The binder, a nanobody, covers a surface of the Fels-1 Prophage Protein-like protein from Gammaproteobacteria where strands, loops and a stretch of helix present aromatic side chains among charged and polar ones.

Target sequence: MKRYLIIVLLVVLSPSTFAKPAPALKNPTQGVLCDQYFCANRNGISDSLTLTYLGEKRAKALASQGAFDKSAFTFSNGVFCDVKEKLCHVDRYFSDGKRSPVAEKETRLLFSGGDSQ

Starting binder: QVQLQESGGGLVQPGGSLRLSCAASGFTVSDYFMSWVRQAPGEGREWVSFIFPGGGLPYYADSVKGRFTIARDNVKNTLYLLMDSLKSDDTAVYYCAKLSGFFRFADEDYWGQGTQVTVSS

Predicted complex (target, then binder):
Amino acid sequence: MKRYLIIVLLVVLSPSTFAKPAPALKNPTQGVLCDQYFCANRNGISDSLTLTYLGEKRAKALASQGAFDKSAFTFSNGVFCDVKEKLCHVDRYFSDGKRSPVAEKETRLLFSGGDSQ
Amino acid sequence: QVQLQESGGGLVQPGGSLRLSCAASGFTVSDYFMSWVRQAPGEGREWVSFIFPGGGLPYYADSVKGRFTIARDNVKNTLYLLMDSLKSDDTAVYYCAKLSGFFRFADEDYWGQGTQVTVSS
């Protein structure tokens, strides 16, 4: 059977998938970003900020996980932040052997003001 | 040796359901953050879900929340992804991952070979 069916073009069709913008994180006050699961500031995931802005149910769920390193994390929209680096990236993965680009908006919102605090 | 073997992918119509499995060996699944990650043709990787070690708090990307459920069976040492209400833009290769540290860049993660999920009408 020959390939004339050229249906081949098939693989090309999927680009019709639409580029949906990632949901924006909540920024309830200066220096704080939240998704639906937790809030963080320049020092990382914060149990108290999570309680304040997301409520008791979410705060208890997070606290029930015991101790864990809260200084590096991925928000539910995919943005990855690292307190030691003081940067957020568009995701935690590599592309073409390189780290993903800096997420400049989230980096500013979470880490702006430098070390003067 | 850490090994991860995904299975359960396939062709399914929009609105359908699938259950992916990730059989793990060389480590105890409940001791680590585990994740499902997907990659569509020509696109970068997209995390889908994480599950905490120990207590197992699940965590979902906004794009799948309410439709997907991550779970694990500690007796079988297996991670699952239960996918409901599938859409065409869920079409991707799905990978199981063991995170090498607590939410670090993925350069030290362990990954399986992946299982293809195709949602097409």
């Amino acid at each position: 059977m020959k390939r004339y069916l050229i249906i081949v073009l098939l693989v090309v069709l999927s680009p019709s998938t639409f580029a949906k913008p990632a949901p924006a994180l909540k920024n309830p006050t200066q220096g704080v970003l939240c998704d639906q699961y937790f809030c963080a500031n320049r020092n990382g995931i914060s149990d108290s900020l999570t309680l304040t802005y997301l409520g008791e149910k979410r705060a208890k769920a997070l606290a029930s996980q015991g101790a864990f390193d809260k200084s590096a994390f991925t928000f539910s929209n995919g943005v990855f932040c690292d307190v030691k680096e003081k940067l957020c990236h568009v995701d935690r993965y590599f592309s073409d052997g390189k780290r993903s680009p800096v997420a400049e908006k989230e980096t500013r919102l979470l880490f702006s003001g430098g070390d003067s605090q | 040796q850490v090994q991860l073997q995904e299975s359960g992918g396939g062709l399914v119509q929009p609105g359908g359901s699938l259950r992916l499995s990730c059989a793990a060996s060389g480590f105890t699944v409940s001791d680590y953050f585990m994740s499902w990650v997907r990659q569509a043709p020509g696109e970068g990787r997209e995390w889908v879900s994480f599950i905490f070690p120990g207590g197992g708090l699940p965590y979902y990307a906004d794009s799948v929340k309410g439709r997907f459920t991550i779970a694990r069976d500690n007796v079988k040492n297996t991670l699952y992804l239960l996918m409901d209400s599938l859409k065409s833009d869920d079409t991707a290769v799905y990978y199981c991952a063991k995170l090498s540290g607590f939410f670090r860049f993925a350069d030290e993660d362990y990954w399986g070979q992946g299982t293809q999920v195709t949602v097409s009408s």

All structures and effects on binding here come from computational prediction, not measurement. Numbering is sequential along each chain rather than by an antibody scheme. Each variant is compared with the baseline, the best design so far.

Problem: Is R to W at position 104, in CDR3, predicted to strengthen or weaken binding?

Solution: To weaken it greatly. The backbone of R104 hydrogen-bonds to target R92, whereas the variant cannot be placed reliably on the target. A bulky, neutral ring may be a poor replacement for a flexible, positive side chain.

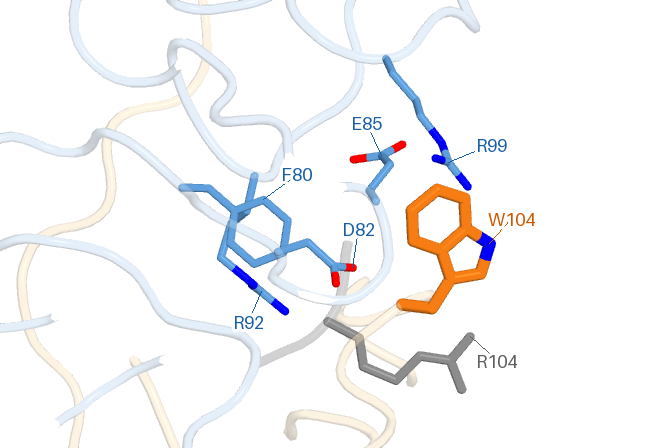
R104W laid onto the baseline pose near target F80, R92 and R99, with the old side chain gray, the new orange and target residues blue. Throughout, dashed lines are the polar contacts of just the one model drawn; only those that persist from model to model count as bonds in the text.

Problem: Should Y to K at position 59, in CDR2, bind worse than the baseline?

Solution: Yes, far worse, by prediction. The tyrosine rests against target Y37 and F38, aromatic packing that lysine probably cannot reproduce. No dependable pose emerges.

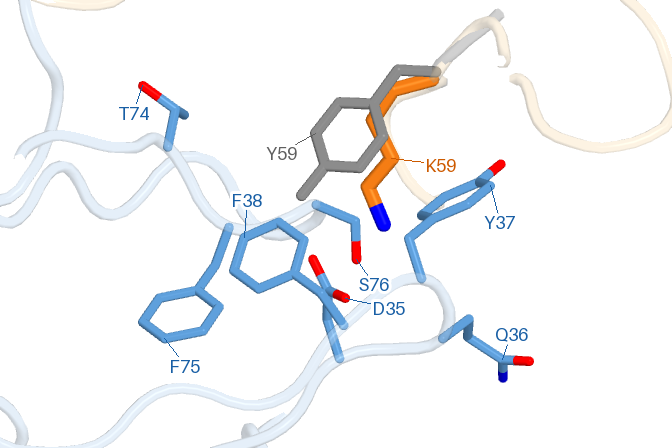
Y59K laid onto the baseline pose near target Y37 and F38.

Problem: Would passing over L to I at position 57, in CDR2, mean missing a better binder?

Solution: No, predicted binding declines. Both residues touch target Q65 and hydrogen-bond to it through the backbone, but only leucine reaches target A61, perhaps because it branches farther from the backbone.

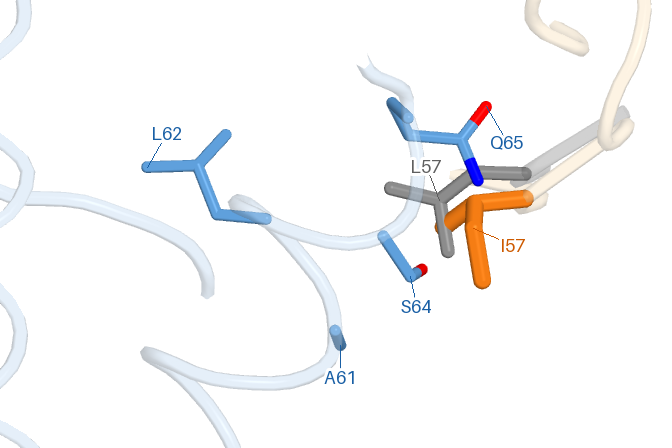
L57I beside target A61 and Q65.

Problem: Does F to Y at position 52, in CDR2, hurt or help binding?

Solution: It is predicted to hurt badly. Phenylalanine lies against target Q65 and F68, while the variant has no trustworthy pose. The added hydroxyl may lack room or a polar partner.

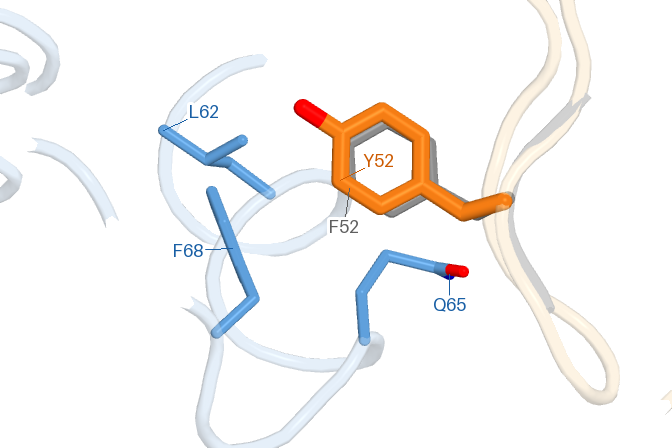
F52Y laid onto the baseline pose near target L62, Q65 and F68.

Problem: What does F to Y at position 103, in CDR3, do to affinity?

Solution: Nothing meaningful; predicted affinity holds about steady. Phenylalanine packs against target A72 and F73, while tyrosine only grazes target A72 and R92, suggesting that this ring's packing contributes little. The starting design remains the baseline.

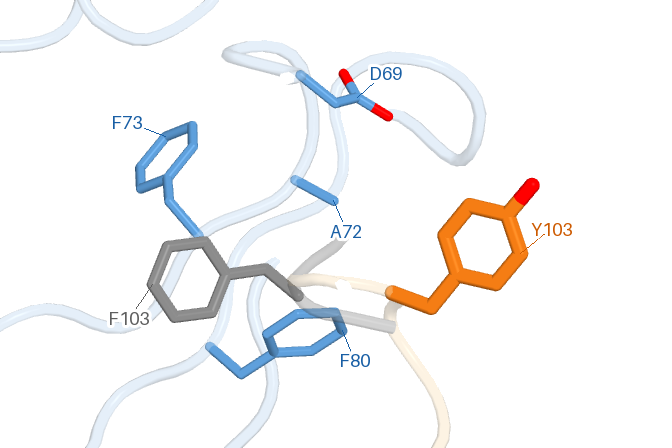
F103Y beside target A72 and F73.

Problem: Is binding diminished by F to G at position 105, in CDR3?

Solution: No, predicted binding is enhanced, and this variant becomes the baseline. Phenylalanine contacts target F80, H89, R92, F94 and R99; glycine loses H89 and merely brushes the rest. Elsewhere, binder Y59 gains packing and a hydrogen bond to the backbone of target S76, and binder D89 gains a salt bridge with target K20. Removing a rigid ring may let the binder settle more comfortably.

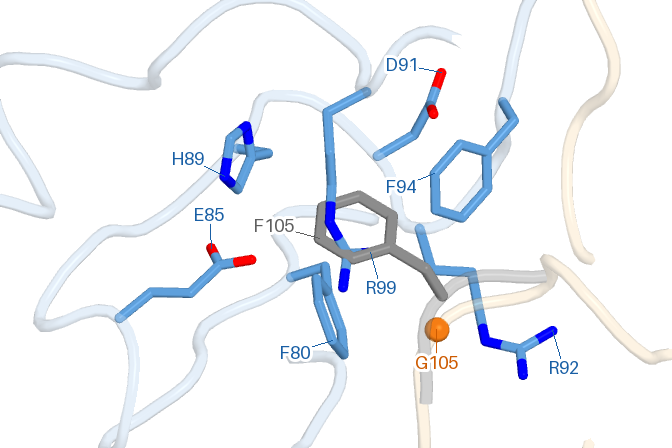
F105G among target F80, H89, R92, F94 and R99.

Problem: With binder G105 in place, is F to Y at position 52 predicted to strengthen or weaken binding?

Solution: To weaken it greatly again. Phenylalanine's contacts with target Q65 and F68 give way to an uncertain pose, so the hydroxyl seems unwelcome in either background.

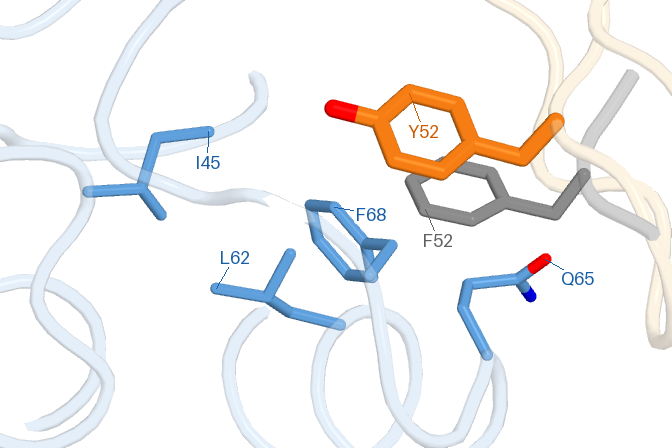
F52Y near target I45, L62, Q65 and F68.

Problem: Should F to P at position 103 bind worse than the baseline?

Solution: No, it is expected to bind better, and P103 joins G105 in the baseline. Contact with target F73 is exchanged for packing against target R92 and hydrogen bonds from the proline's backbone to target T74, including its backbone. Proline may hold CDR3 in a shape suited to this pairing. Binder F102 also gains contact with target I45 and F73, although binder L57 and Y59 lose hydrogen bonds.

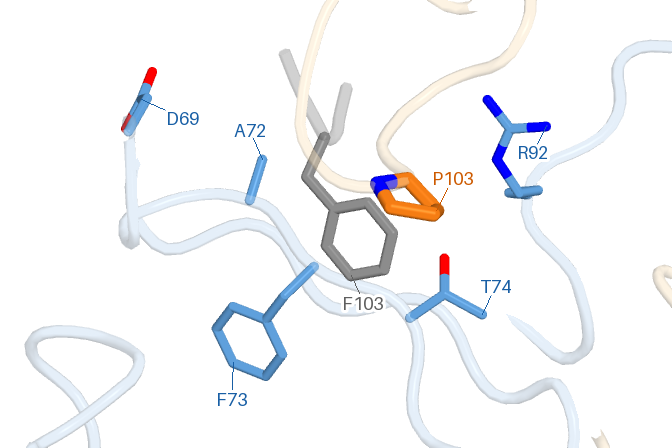
F103P beside target F73, T74 and R92.

Problem: Would leaving out R to Y at position 104 mean missing a better binder?

Solution: No, predicted binding falls sharply. In this baseline, arginine lies along target D69, A72 and F80, with a salt bridge to D69 and a backbone hydrogen bond to target R92. Tyrosine instead meets target E85 and R99, and binder P103 loses its backbone pairing with target T74. The salt bridge may help position the loop.

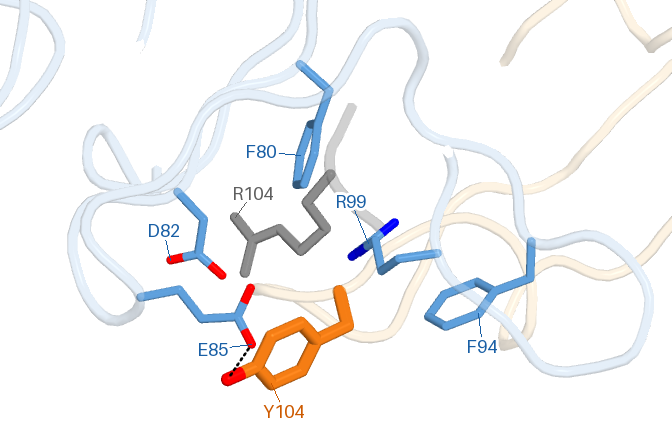
R104Y near target E85 and R99, with the old binder laid onto the new pose.

Problem: Does R to D at position 104 hurt or help binding?

Solution: It hurts predicted binding severely. Aspartate keeps the contact with target A72 and the backbone bond to target R92, but puts a negative charge near target D69. Attraction probably turns into repulsion.

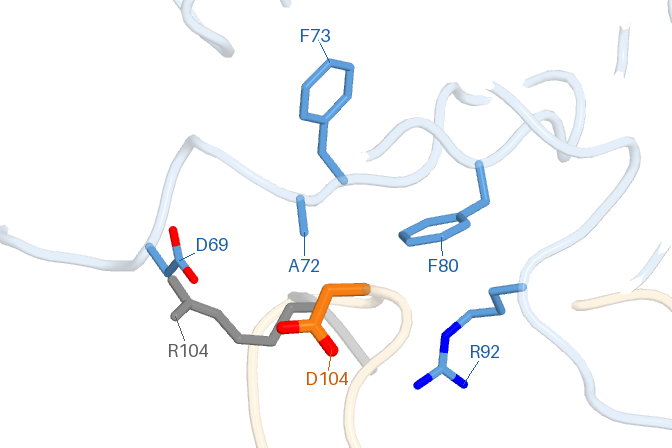
R104D beside target D69, A72 and R92.

Problem: What does Y to T at position 59 do to affinity?

Solution: It lowers predicted affinity steeply, leaving no reliable pose. Threonine retains a hydroxyl but is probably too short to replace the ring against target Y37 and F38.

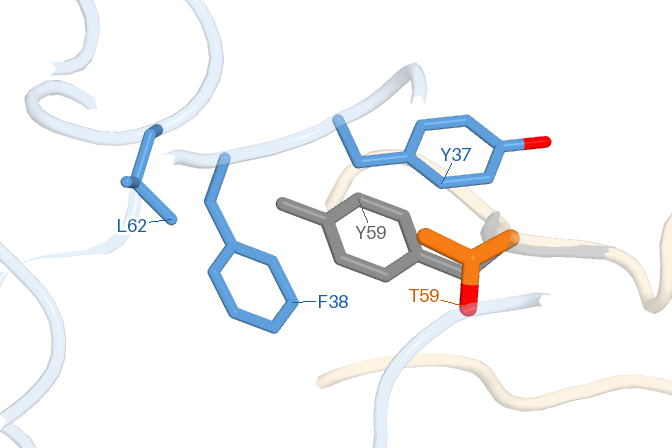
Y59T laid onto the baseline pose near target Y37, F38 and L62.

Problem: Is binding diminished by F to L at position 33, in CDR1?

Solution: Yes, predicted binding is greatly diminished. Phenylalanine meets target F68, and the leucine variant finds no convincing placement. Both are hydrophobic, so the ring's shape or reach may be what matters.

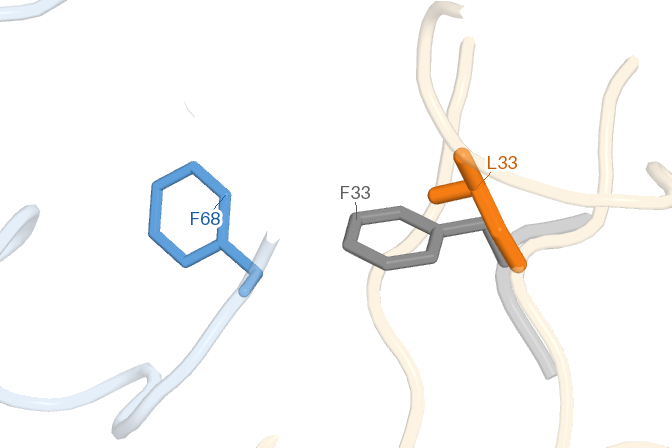
F33L beside target F68.

Problem: Is D to I at position 107, in CDR3, predicted to strengthen or weaken binding?

Solution: To weaken it greatly. Both residues contact target F94, so the local contacts do not explain the drop. Binder W47 loses a backbone hydrogen bond with target Y93, and binder A106 loses packing against target R92, hinting at a wider shift.

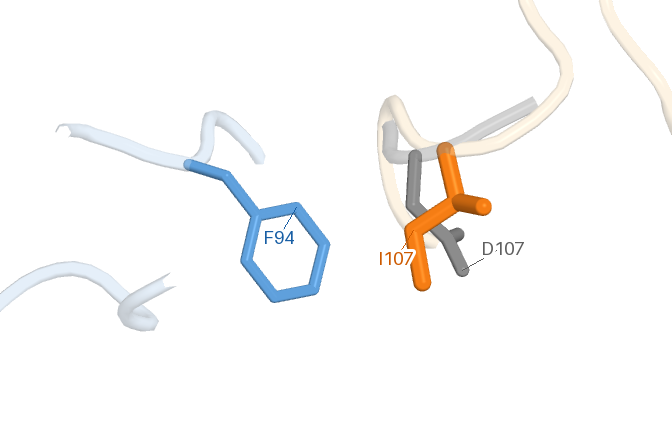
D107I beside target F94.

Problem: Should Y to V at position 59 bind worse than the baseline?

Solution: Yes, it is computed to bind far worse. Valine still touches target Y37 but misses target F38, and binder A106 loses packing against target R92. Binder L57 regains its hydrogen bond to target Q65, apparently too little to make up for the ring.

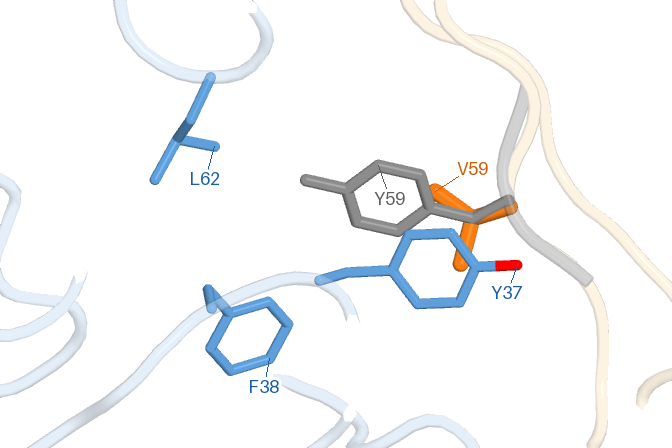
Y59V near target Y37, F38 and L62.

Problem: Would passing over G to M at position 105 mean missing a better binder?

Solution: Yes, it is predicted to bind better, and M105 enters the baseline. Methionine rests against target F80, F94 and R99, which glycine only skims. Its flexible, unbranched chain plausibly fills a space that glycine leaves empty and phenylalanine fits awkwardly.

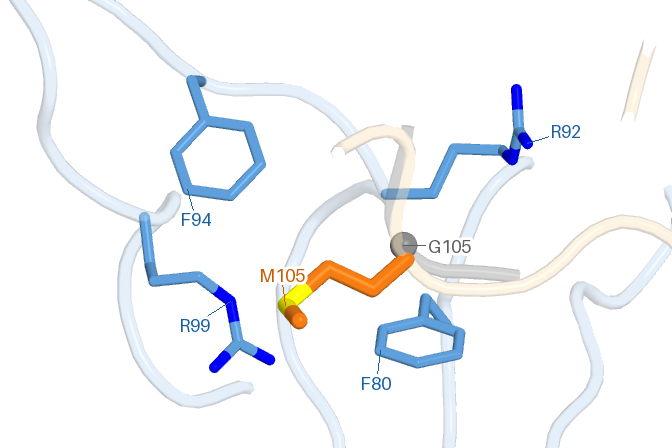
G105M among target F80, R92, F94 and R99.

Problem: Does G to Q at position 56, in CDR2, hurt or help binding?

Solution: It hurts predicted binding. Glycine lightly touches target Q65, whereas glutamine makes no lasting target contact. The turn may favor glycine's backbone freedom.

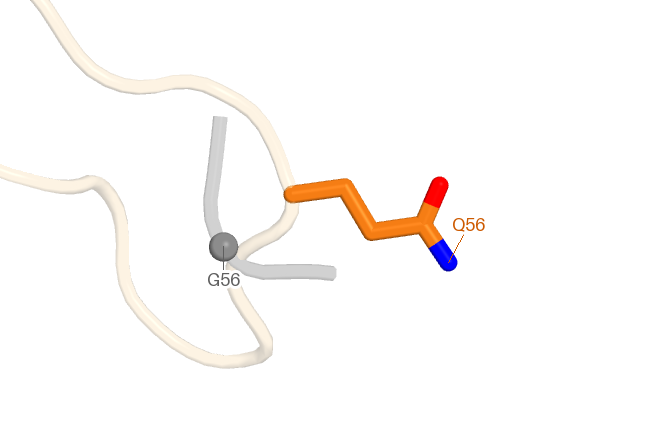
G56Q, with no target residue close enough to be drawn.

The best design overall carries two substitutions, F to P at position 103 and F to M at position 105. It is predicted to bind far better than the start, with a confidently modelled interface.

Final binder: QVQLQESGGGLVQPGGSLRLSCAASGFTVSDYFMSWVRQAPGEGREWVSFIFPGGGLPYYADSVKGRFTIARDNVKNTLYLLMDSLKSDDTAVYYCAKLSGFPRMADEDYWGQGTQVTVSS

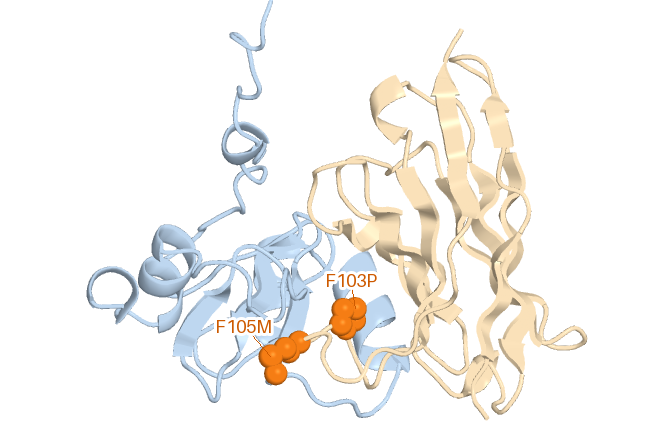
The final complex, with the target pale blue, the binder pale orange and the substituted P103 and M105 side chains as orange spheres.

The predictions favor a CDR3 whose backbone pairs with the target's, through proline at 103 with target T74 and through A106 with target R92. Between them, they favor arginine at 104 opposite target D69 and a flexible hydrophobic side chain at 105 against target F80, F94 and R99. Outside CDR3, they favor phenylalanines at 33 and 52 against target F68, tyrosine at 59 against target Y37, leucine at 57 and glycine at 56.

Other modelled contacts are untested by substitution: binder F102 sits among target F38, I45, F68 and F73, binder D109 forms a salt bridge with target R92, and the binder's framework residues V37, R45, W47 and W111 gather around target Y93.

The predictions argue against removing the positive charge at 104, losing the rings at 33 or 59, adding a hydroxyl at 52, keeping phenylalanine at 105, or exchanging aspartate for isoleucine at 107.